A phenylalanine in a loop just past the end of a helix is the most distinctive residue of the site considered here, which also takes in a short β-strand and a scattering of charged side chains. The target is a polymerase nucleotidyl transferase domain-containing protein, and its partner is a helical minibinder of 64 residues.

Target sequence: MDERVREIIKRIVEEADPDKVILFGSRAKGEGTKWSDYDICVLKSDRVKRNELEKRIYLKLFGIGVPVDIIVETMDRFEELKGNKFLIYHEIARYGRTIYEK

Starting binder: MTAEEYFERLKKVETDAEIYDLLAEFLMSDPDEDEDESEEALQERRAILREAQDGIRAAWLARQ

Here is the predicted structure of the unmutated complex.
């Protein structure tokens, strides 16, 4: 596992205590470069204020050295939405790689 | 703070601590919400966050 991915996971776990973290996008498909974004889905079983937690995680990751995009969602809504091919959750479910699970 | 204000102020900061503080001010200035936000509104807010991060990366590279 990439050392930068390990640090990203560490900071997300410290800030959000997630149930699952999924890498998606170009890096999950093997298409990224060292400058490509990390696209990260953070799943929690408990109800959360998604926008607020995304902002807090963004700030926690400041200085990591590459762009990181954060999507926070609940496990229940992820399961509900992953079948809708017009939403990002379909791509996450189909091509995503779980990089952390409690 | 508006995105325009953020980008203008970002041109003037010189240290990582100043950049962090400005980003925190920008991100936290909009009290927020909400579990009920539509997927479209959420996507729009996420795009703003990405643009803010890109601006910081550009400012950092310009200082190299």
């Amino acid at each position: 596992m990439d050392e930068r991915v390990r640090e990203i996971i560490k900071r997300i776990v410290e800030e959000a205590d997630p149930d699952k973290v999924i890498l998606f996008g170009s890096r999950a498909k093997g298409e990224g470069t060292k400058w490509s974004d990390y696209d990260i889905c953070v799943l929690k079983s408990d109800r959360v204020k998604r926008n607020e937690l995304e902002k807090r995680i963004y700030l926690k990751l400041f200085g990591i050295g590459v762009p990181v995009d954060i999507i926070v969602e609940t496990m229940d809504r992820f399961e509900e939405l992953k079948g809708n091919k017009f939403l990002i959750y379909h791509e996450i479910a189909r091509y995503g790689r779980t990089i952390y699970e409690k | 703070m508006t995105a325009e204000e953020y980008f203008e102020r970002l041109k003037k900061v010189e240290t990582d601590a100043e950049i962090y503080d400005l980003l925190a001010e920008f991100l936290m200035s909009d009290p927020d919400e909400d579990e009920d936000e539509s997927e479209e509104a959420l996507q729009e807010r996420r795009a703003i966050l990405r643009e803010a991060q890109d601006g910081i990366r550009a400012a950092w590279l310009a200082r190299q």

Every structure and every effect on binding below is a computed estimate, plausible perhaps, but never measured. Each mutant is compared with the parent sequence, meaning the best design up to that point, and substitutions always refer to the binder. The starting binder cannot be placed on the target with confidence.

The first mutant carries R46V in helix 3, and its predicted affinity is lower. A long, positively charged side chain gives way to a short, β-branched one that is less at home in a helix. Because neither version docks reliably, no particular contact can be blamed. The parent sequence is retained.

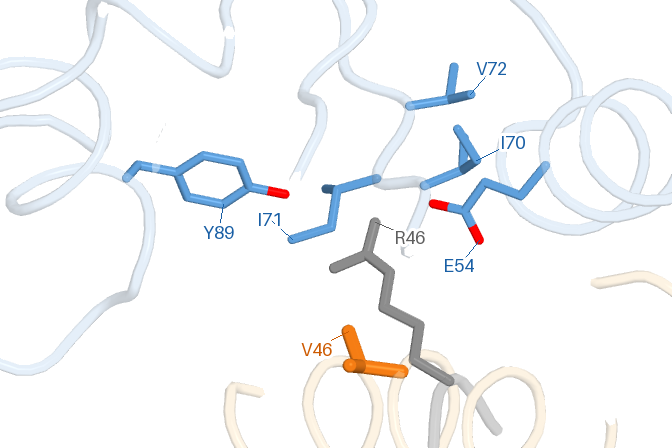
R46V beside target E54, I70, I71, V72 and Y89, with the old side chain gray, the new one orange and target residues blue. Each close-up shows one of several predicted models, with close polar atoms joined by dashes; the description keeps to bonds found in a majority of the models.

L27E+R50N is predicted to impair binding. It puts a charge in place of a hydrophobic residue in helix 2 and removes a charge from helix 3. The binding mode is still uncertain, and the two effects cannot be separated. Neither substitution is kept.

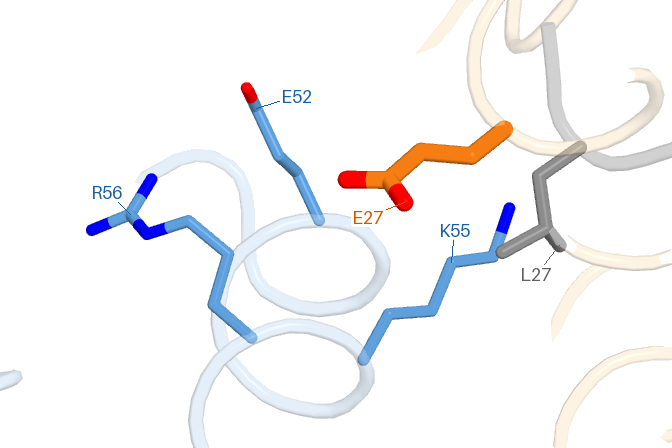
L27E near target E52, K55 and R56, with the old binder superimposed on the new pose.

With L42R, in helix 3, predicted affinity is higher. The binder now takes a defined position, in which R42 forms a salt bridge with target E54 and a hydrogen bond to the backbone of target V72. Leucine can make neither interaction, and together they seem to outweigh the nearby positive charge of target R50. This mutant becomes the parent sequence.

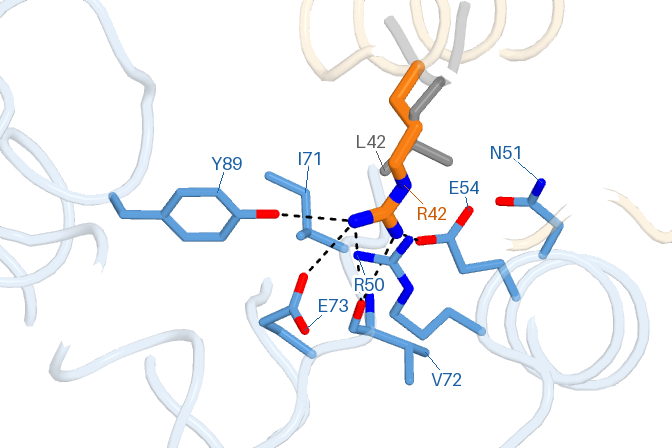
L42R among target R50, N51, E54, I71, V72, E73 and Y89.

E33Y, in the loop before helix 3, leaves predicted affinity about the same. The glutamate only grazes target K49, and the tyrosine only grazes target N51. New contacts elsewhere, from the backbone of binder D34 to target R50 and from binder R57 to target W35, bring no evident benefit. E33 stays.

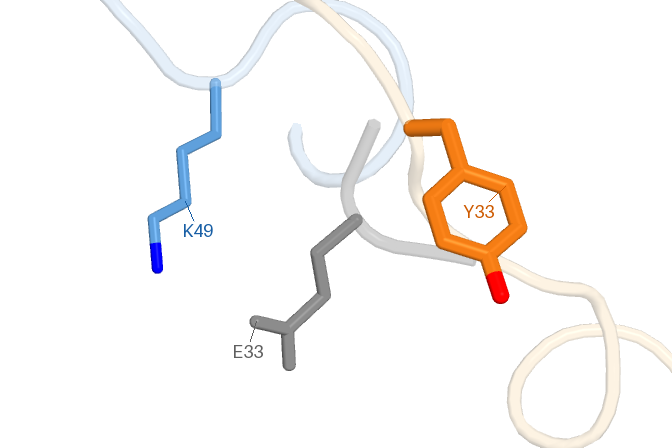
E33Y shown with target K49.

The helix 3 substitution I56M is computed to be favorable. Isoleucine scarcely reaches the target's loop phenylalanine, F62, whereas the longer, more flexible methionine lies against the ring. Better packing here may seat the whole helix: binder R46 gains a hydrogen bond to the backbone of target I70, binder R50 pairs with target D69, and binder R57 meets target V66. M56 is carried forward.

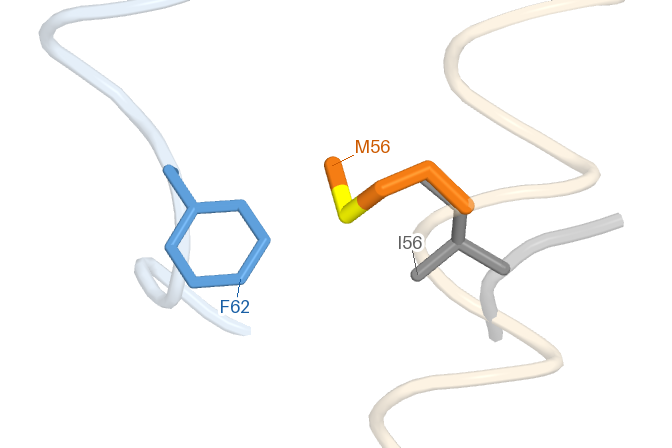
I56M next to target F62.

Predicted affinity is far lower for R42G. Glycine makes no lasting contact, so the salt bridge to target E54, the hydrogen bond to target V72 and the packing against target R50 all disappear. One turn along the helix, binder R46 also lets go of target D69 and I70. The arginine probably anchors this end of helix 3, and glycine may loosen the helix as well. R42 is retained.

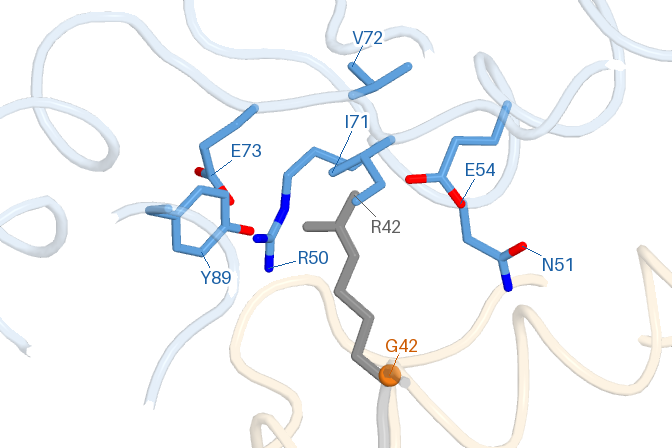
R42G surrounded by target R50, N51, E54, I71, V72, E73 and Y89.

E37Q+R45K is computed to be roughly neutral. In the loop, glutamine preserves the hydrogen bond to target N51. In helix 3, lysine only brushes that asparagine, giving up the arginine's hydrogen bond to it and its salt bridge with target E54. Binder R46 again loses its bonds to the target strand, but new contacts from binder D32 to target N51 and from binder E39 to target Y89 may compensate. The parent sequence is unchanged.

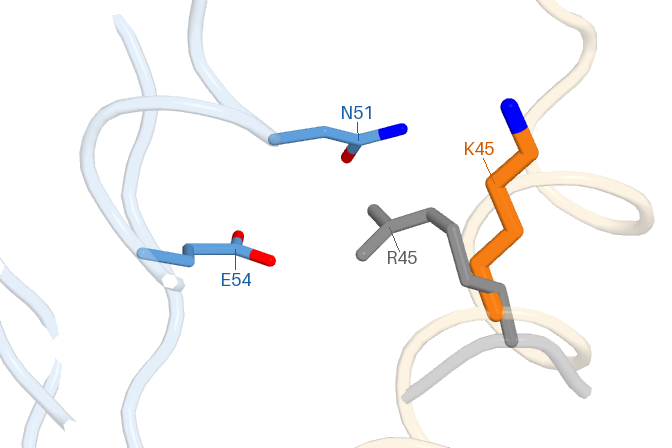
R45K alongside target N51 and E54.

Q43S+W60T, both in helix 3, is computed to be unfavorable. Q43 has only glancing contact with target I71 and I88, while W60 rests on target F62 and G63; neither replacement engages the target steadily. Losing the broad indole surface is the likelier cause, though the pair does not isolate it. Binder R46 also loses its strand bonds, while binder D32 and E39 gain contacts. Both substitutions are dropped.

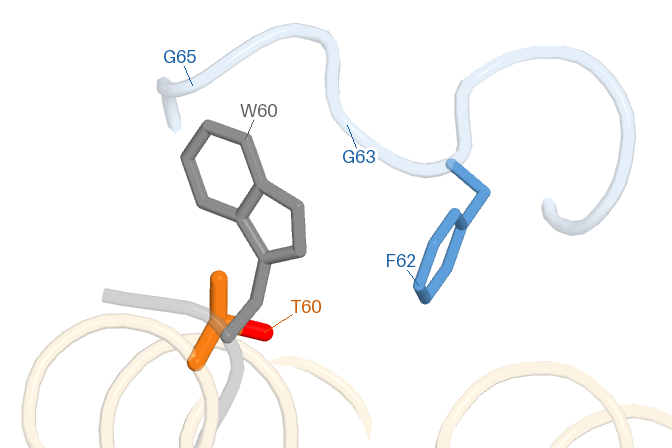
W60T opposite target F62, G63 and G65.

R50K+Q53A is predicted to improve binding greatly. In the middle of helix 3, lysine trades the arginine's salt bridge with target D69 for one with target D37, and lies along target V68 and D69. It also supplies a hydrogen bond to the V68 backbone, a role previously filled by binder Q53. Alanine keeps the contact with target Y58.

One reading is that the small, helix-favoring alanine makes room for the lysine, but neither substitution can be credited alone. The wider interface shifts too: binder D30, E33 and E39 gain polar contacts with target K55, R50 and Y89, respectively, as binder E37 and R45 lose their bonds to target N51. Both substitutions enter the parent sequence.

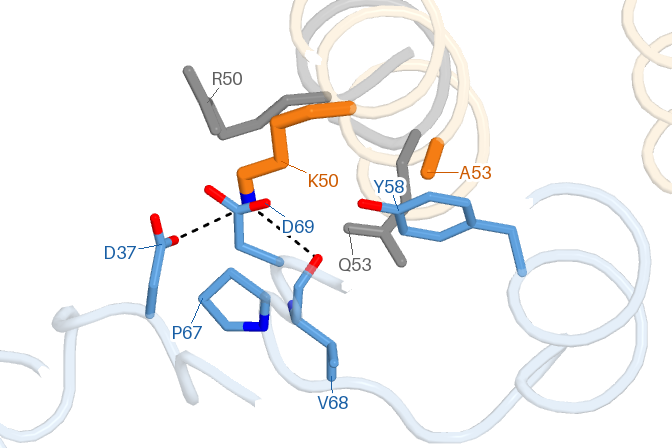
R50K+Q53A with target D37, Y58, P67, V68 and D69.

For K50G+R57F, predicted affinity is lower. Glycine forfeits the lysine's bonds to target D37 and V68, whereas phenylalanine covers the same target residues as the arginine did, G65, V66 and P67. This suggests that the cost lies at position 50. Binder L49 also comes away from target Y58, and binder E33 loses a hydrogen bond to the backbone of target N51. The mutant is set aside.

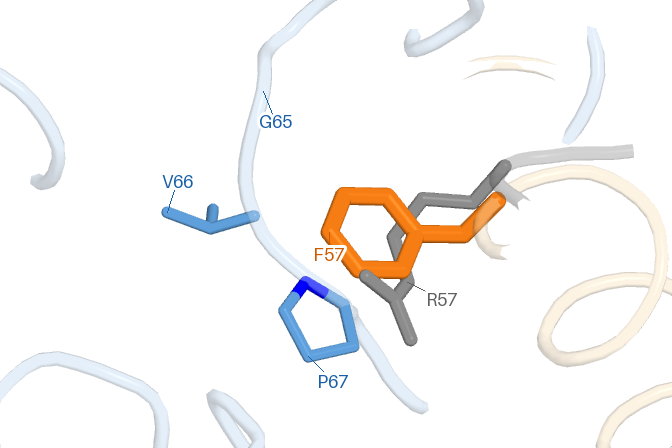
R57F against target G65, V66 and P67.

P31Q makes little difference to predicted binding. This loop proline only skims target N51 and K55, and glutamine remains at the fringe of K55. The salt bridge between binder E33 and target R50 is lost without apparent penalty. The parent sequence keeps its proline.

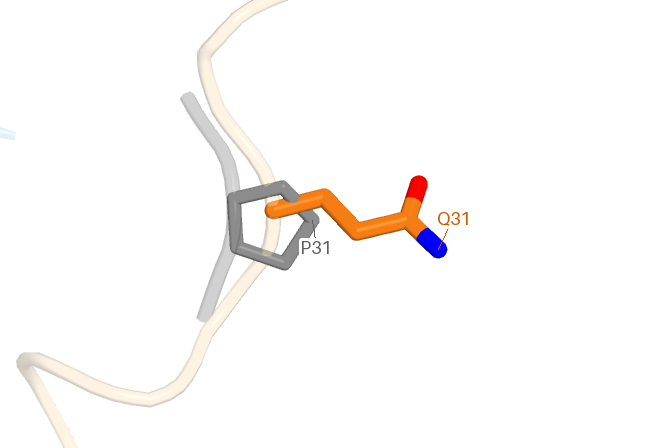
P31Q, with no target residue near enough to be drawn.

Shortening a loop side chain with E33D leaves predicted affinity essentially unchanged. The glutamate pairs with target R50 and hydrogen-bonds to the backbone of target N51; the aspartate instead rests against target K49, near the like charge of target E52. These contacts look poorer and do not explain the tie. E33 is retained.

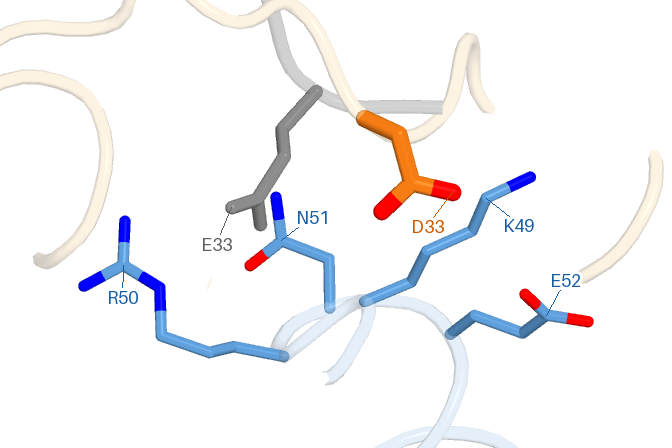
E33D near target K49, R50, N51 and E52.

D30Q, at the start of the same loop, is predicted to improve binding. Both residues hydrogen-bond to target K55 through their own backbone, and glutamine actually loses the aspartate's packing there, while binder E33 gains packing against target R50. The contacts offer no clear explanation. Possibly it helps to remove a negative charge from a very acidic loop that passes close to target E52. Q30 joins the parent sequence.

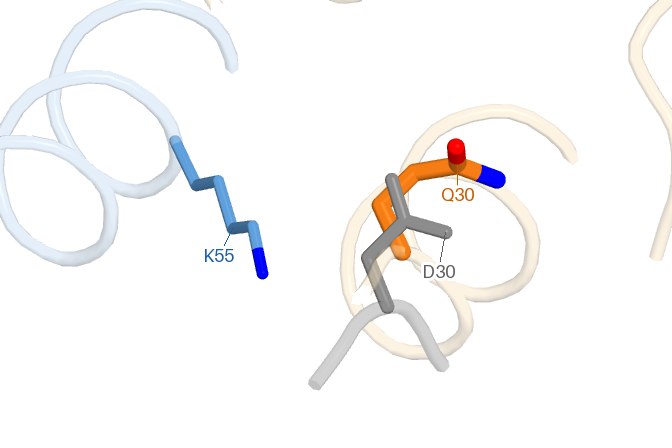
D30Q beside target K55.

R46M+K50M is computed to be strongly unfavorable. In the parent sequence, R46 bonds to target D69 and the backbone of I70, and K50 to target D37 and the backbone of V68. Methionine has comparable length but no charge or side-chain hydrogen-bond donor. Both methionines end up against the target helix, M46 on N51 and K55, and M50 on E54, K55 and Y58, while binder D54 approaches the like charge of target D69. Hydrophobic contact apparently cannot replace the polar attachment to the strand, and the pair is discarded.

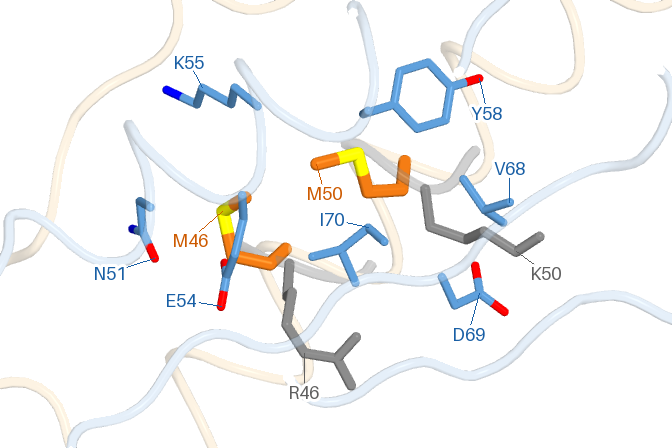
R46M+K50M with target N51, E54, K55, Y58, V68, D69 and I70.

With Q30V, predicted affinity holds about level. Valine keeps the backbone hydrogen bond to target K55 and adds some packing against it. That two such different neutral residues perform alike fits the idea that the earlier gain comes from removing the aspartate. Q30 remains.

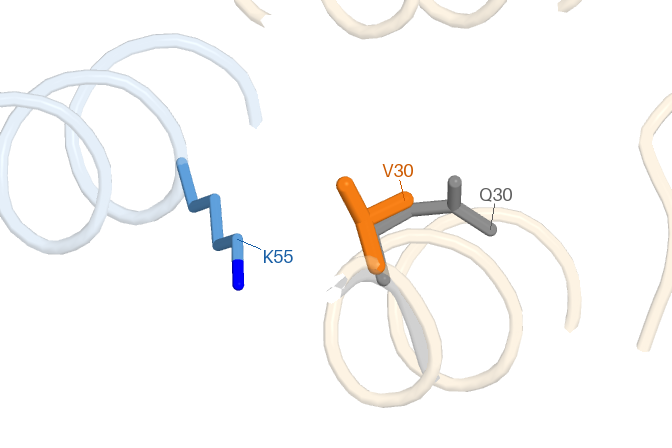
Q30V next to target K55.

The charge reversal D16K, in helix 2, is predicted to impair binding. Aspartate sits against target F62, which lysine hardly reaches. Farther away, binder R46 leaves target D69 and I70 for target E54, and binder E39 shifts its packing from target Y89 to L81, near the like charge of target E73. The penalty may therefore reflect a change in how the whole binder sits. D16 is kept.

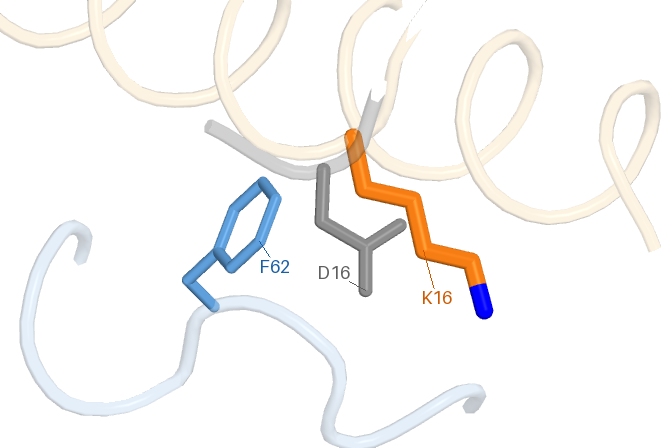
D16K shown with target F62.

L49F, in helix 3, has no appreciable effect on predicted affinity. Leucine already lies against target K55 and Y58. Phenylalanine keeps those contacts and extends to target N51, which also gains a hydrogen bond from binder R42. Leucine seems to supply enough hydrophobic surface, and it stays.

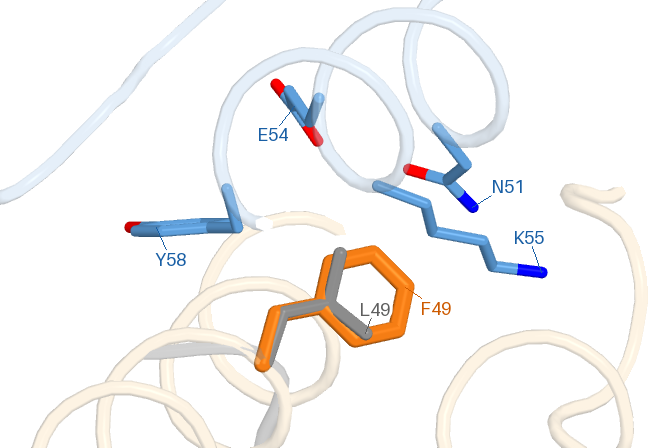
L49F among target N51, E54, K55 and Y58.

The helix 2 substitution A24V is computed to be about neutral. Alanine and valine both contact target L59, so the extra bulk is accommodated but finds no new partner. The parent sequence stands.

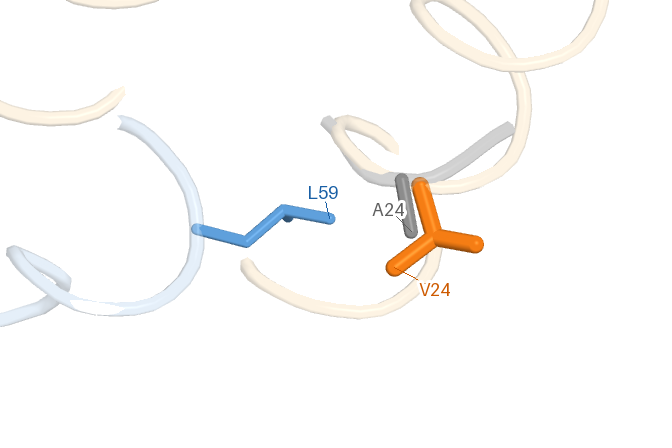
A24V opposite target L59.

R57F on its own leaves predicted binding much as it was. The ring covers target G65, V66 and P67, as the arginine does, and both it and binder L61 reach target W35. Position 57 thus appears to offer surface more than charge. The result also points to K50G as the costly half of K50G+R57F, although that pair was made before D30Q. R57 is retained.

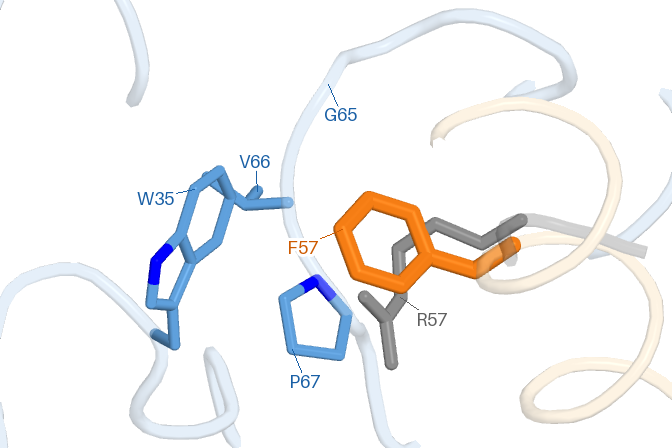
R57F with target W35, G65, V66 and P67.

The best design of the series is D30Q+L42R+R50K+Q53A+I56M. Its predicted affinity is far higher than that of the starting binder, and its interface is modelled with confidence.

Final binder: MTAEEYFERLKKVETDAEIYDLLAEFLMSQPDEDEDESEEARQERRAILKEAADGMRAAWLARQ

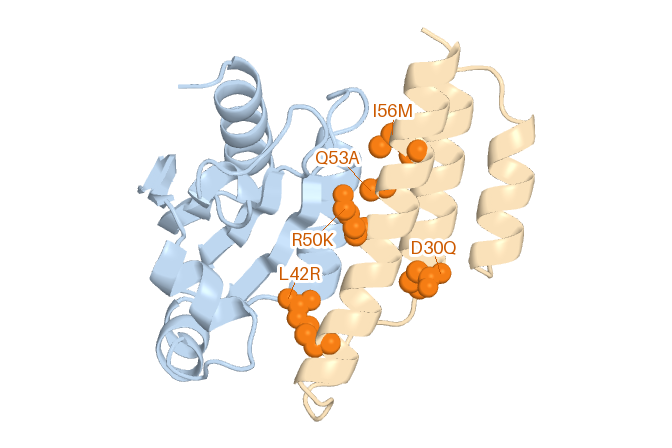
The whole final complex, with the target pale blue, the binder pale orange and side chains that differ from the start as orange spheres.

The predictions favor, above all, a row of long, positively charged side chains on one face of helix 3. Binder R42, R46 and K50 pair with target E54, D69 and D37, respectively, and hydrogen-bond to the backbone of the target strand at V72, I70 and V68. Lysine at position 50 is favored in combination with a small alanine at 53, which lies beside binder L49 on target Y58.

They also favor close packing around target F62, with a flexible methionine at binder position 56, aspartate rather than lysine at 16, and probably a large aromatic residue at 60. In the model, binder I19 and Y20 complete this cluster, and L23, A24 and L27 extend the hydrophobic surface over target L59. In the binder's loop, an uncharged residue is preferred at position 30, while positions 31 and 33 tolerate the changes tried.

Extra bulk at binder positions 24 and 49, or a ring at 57, earns no predicted gain. The changes to avoid are those that thin the packing on target F62 or replace the basic residues at binder positions 42, 46 and 50 with glycine or hydrophobic side chains.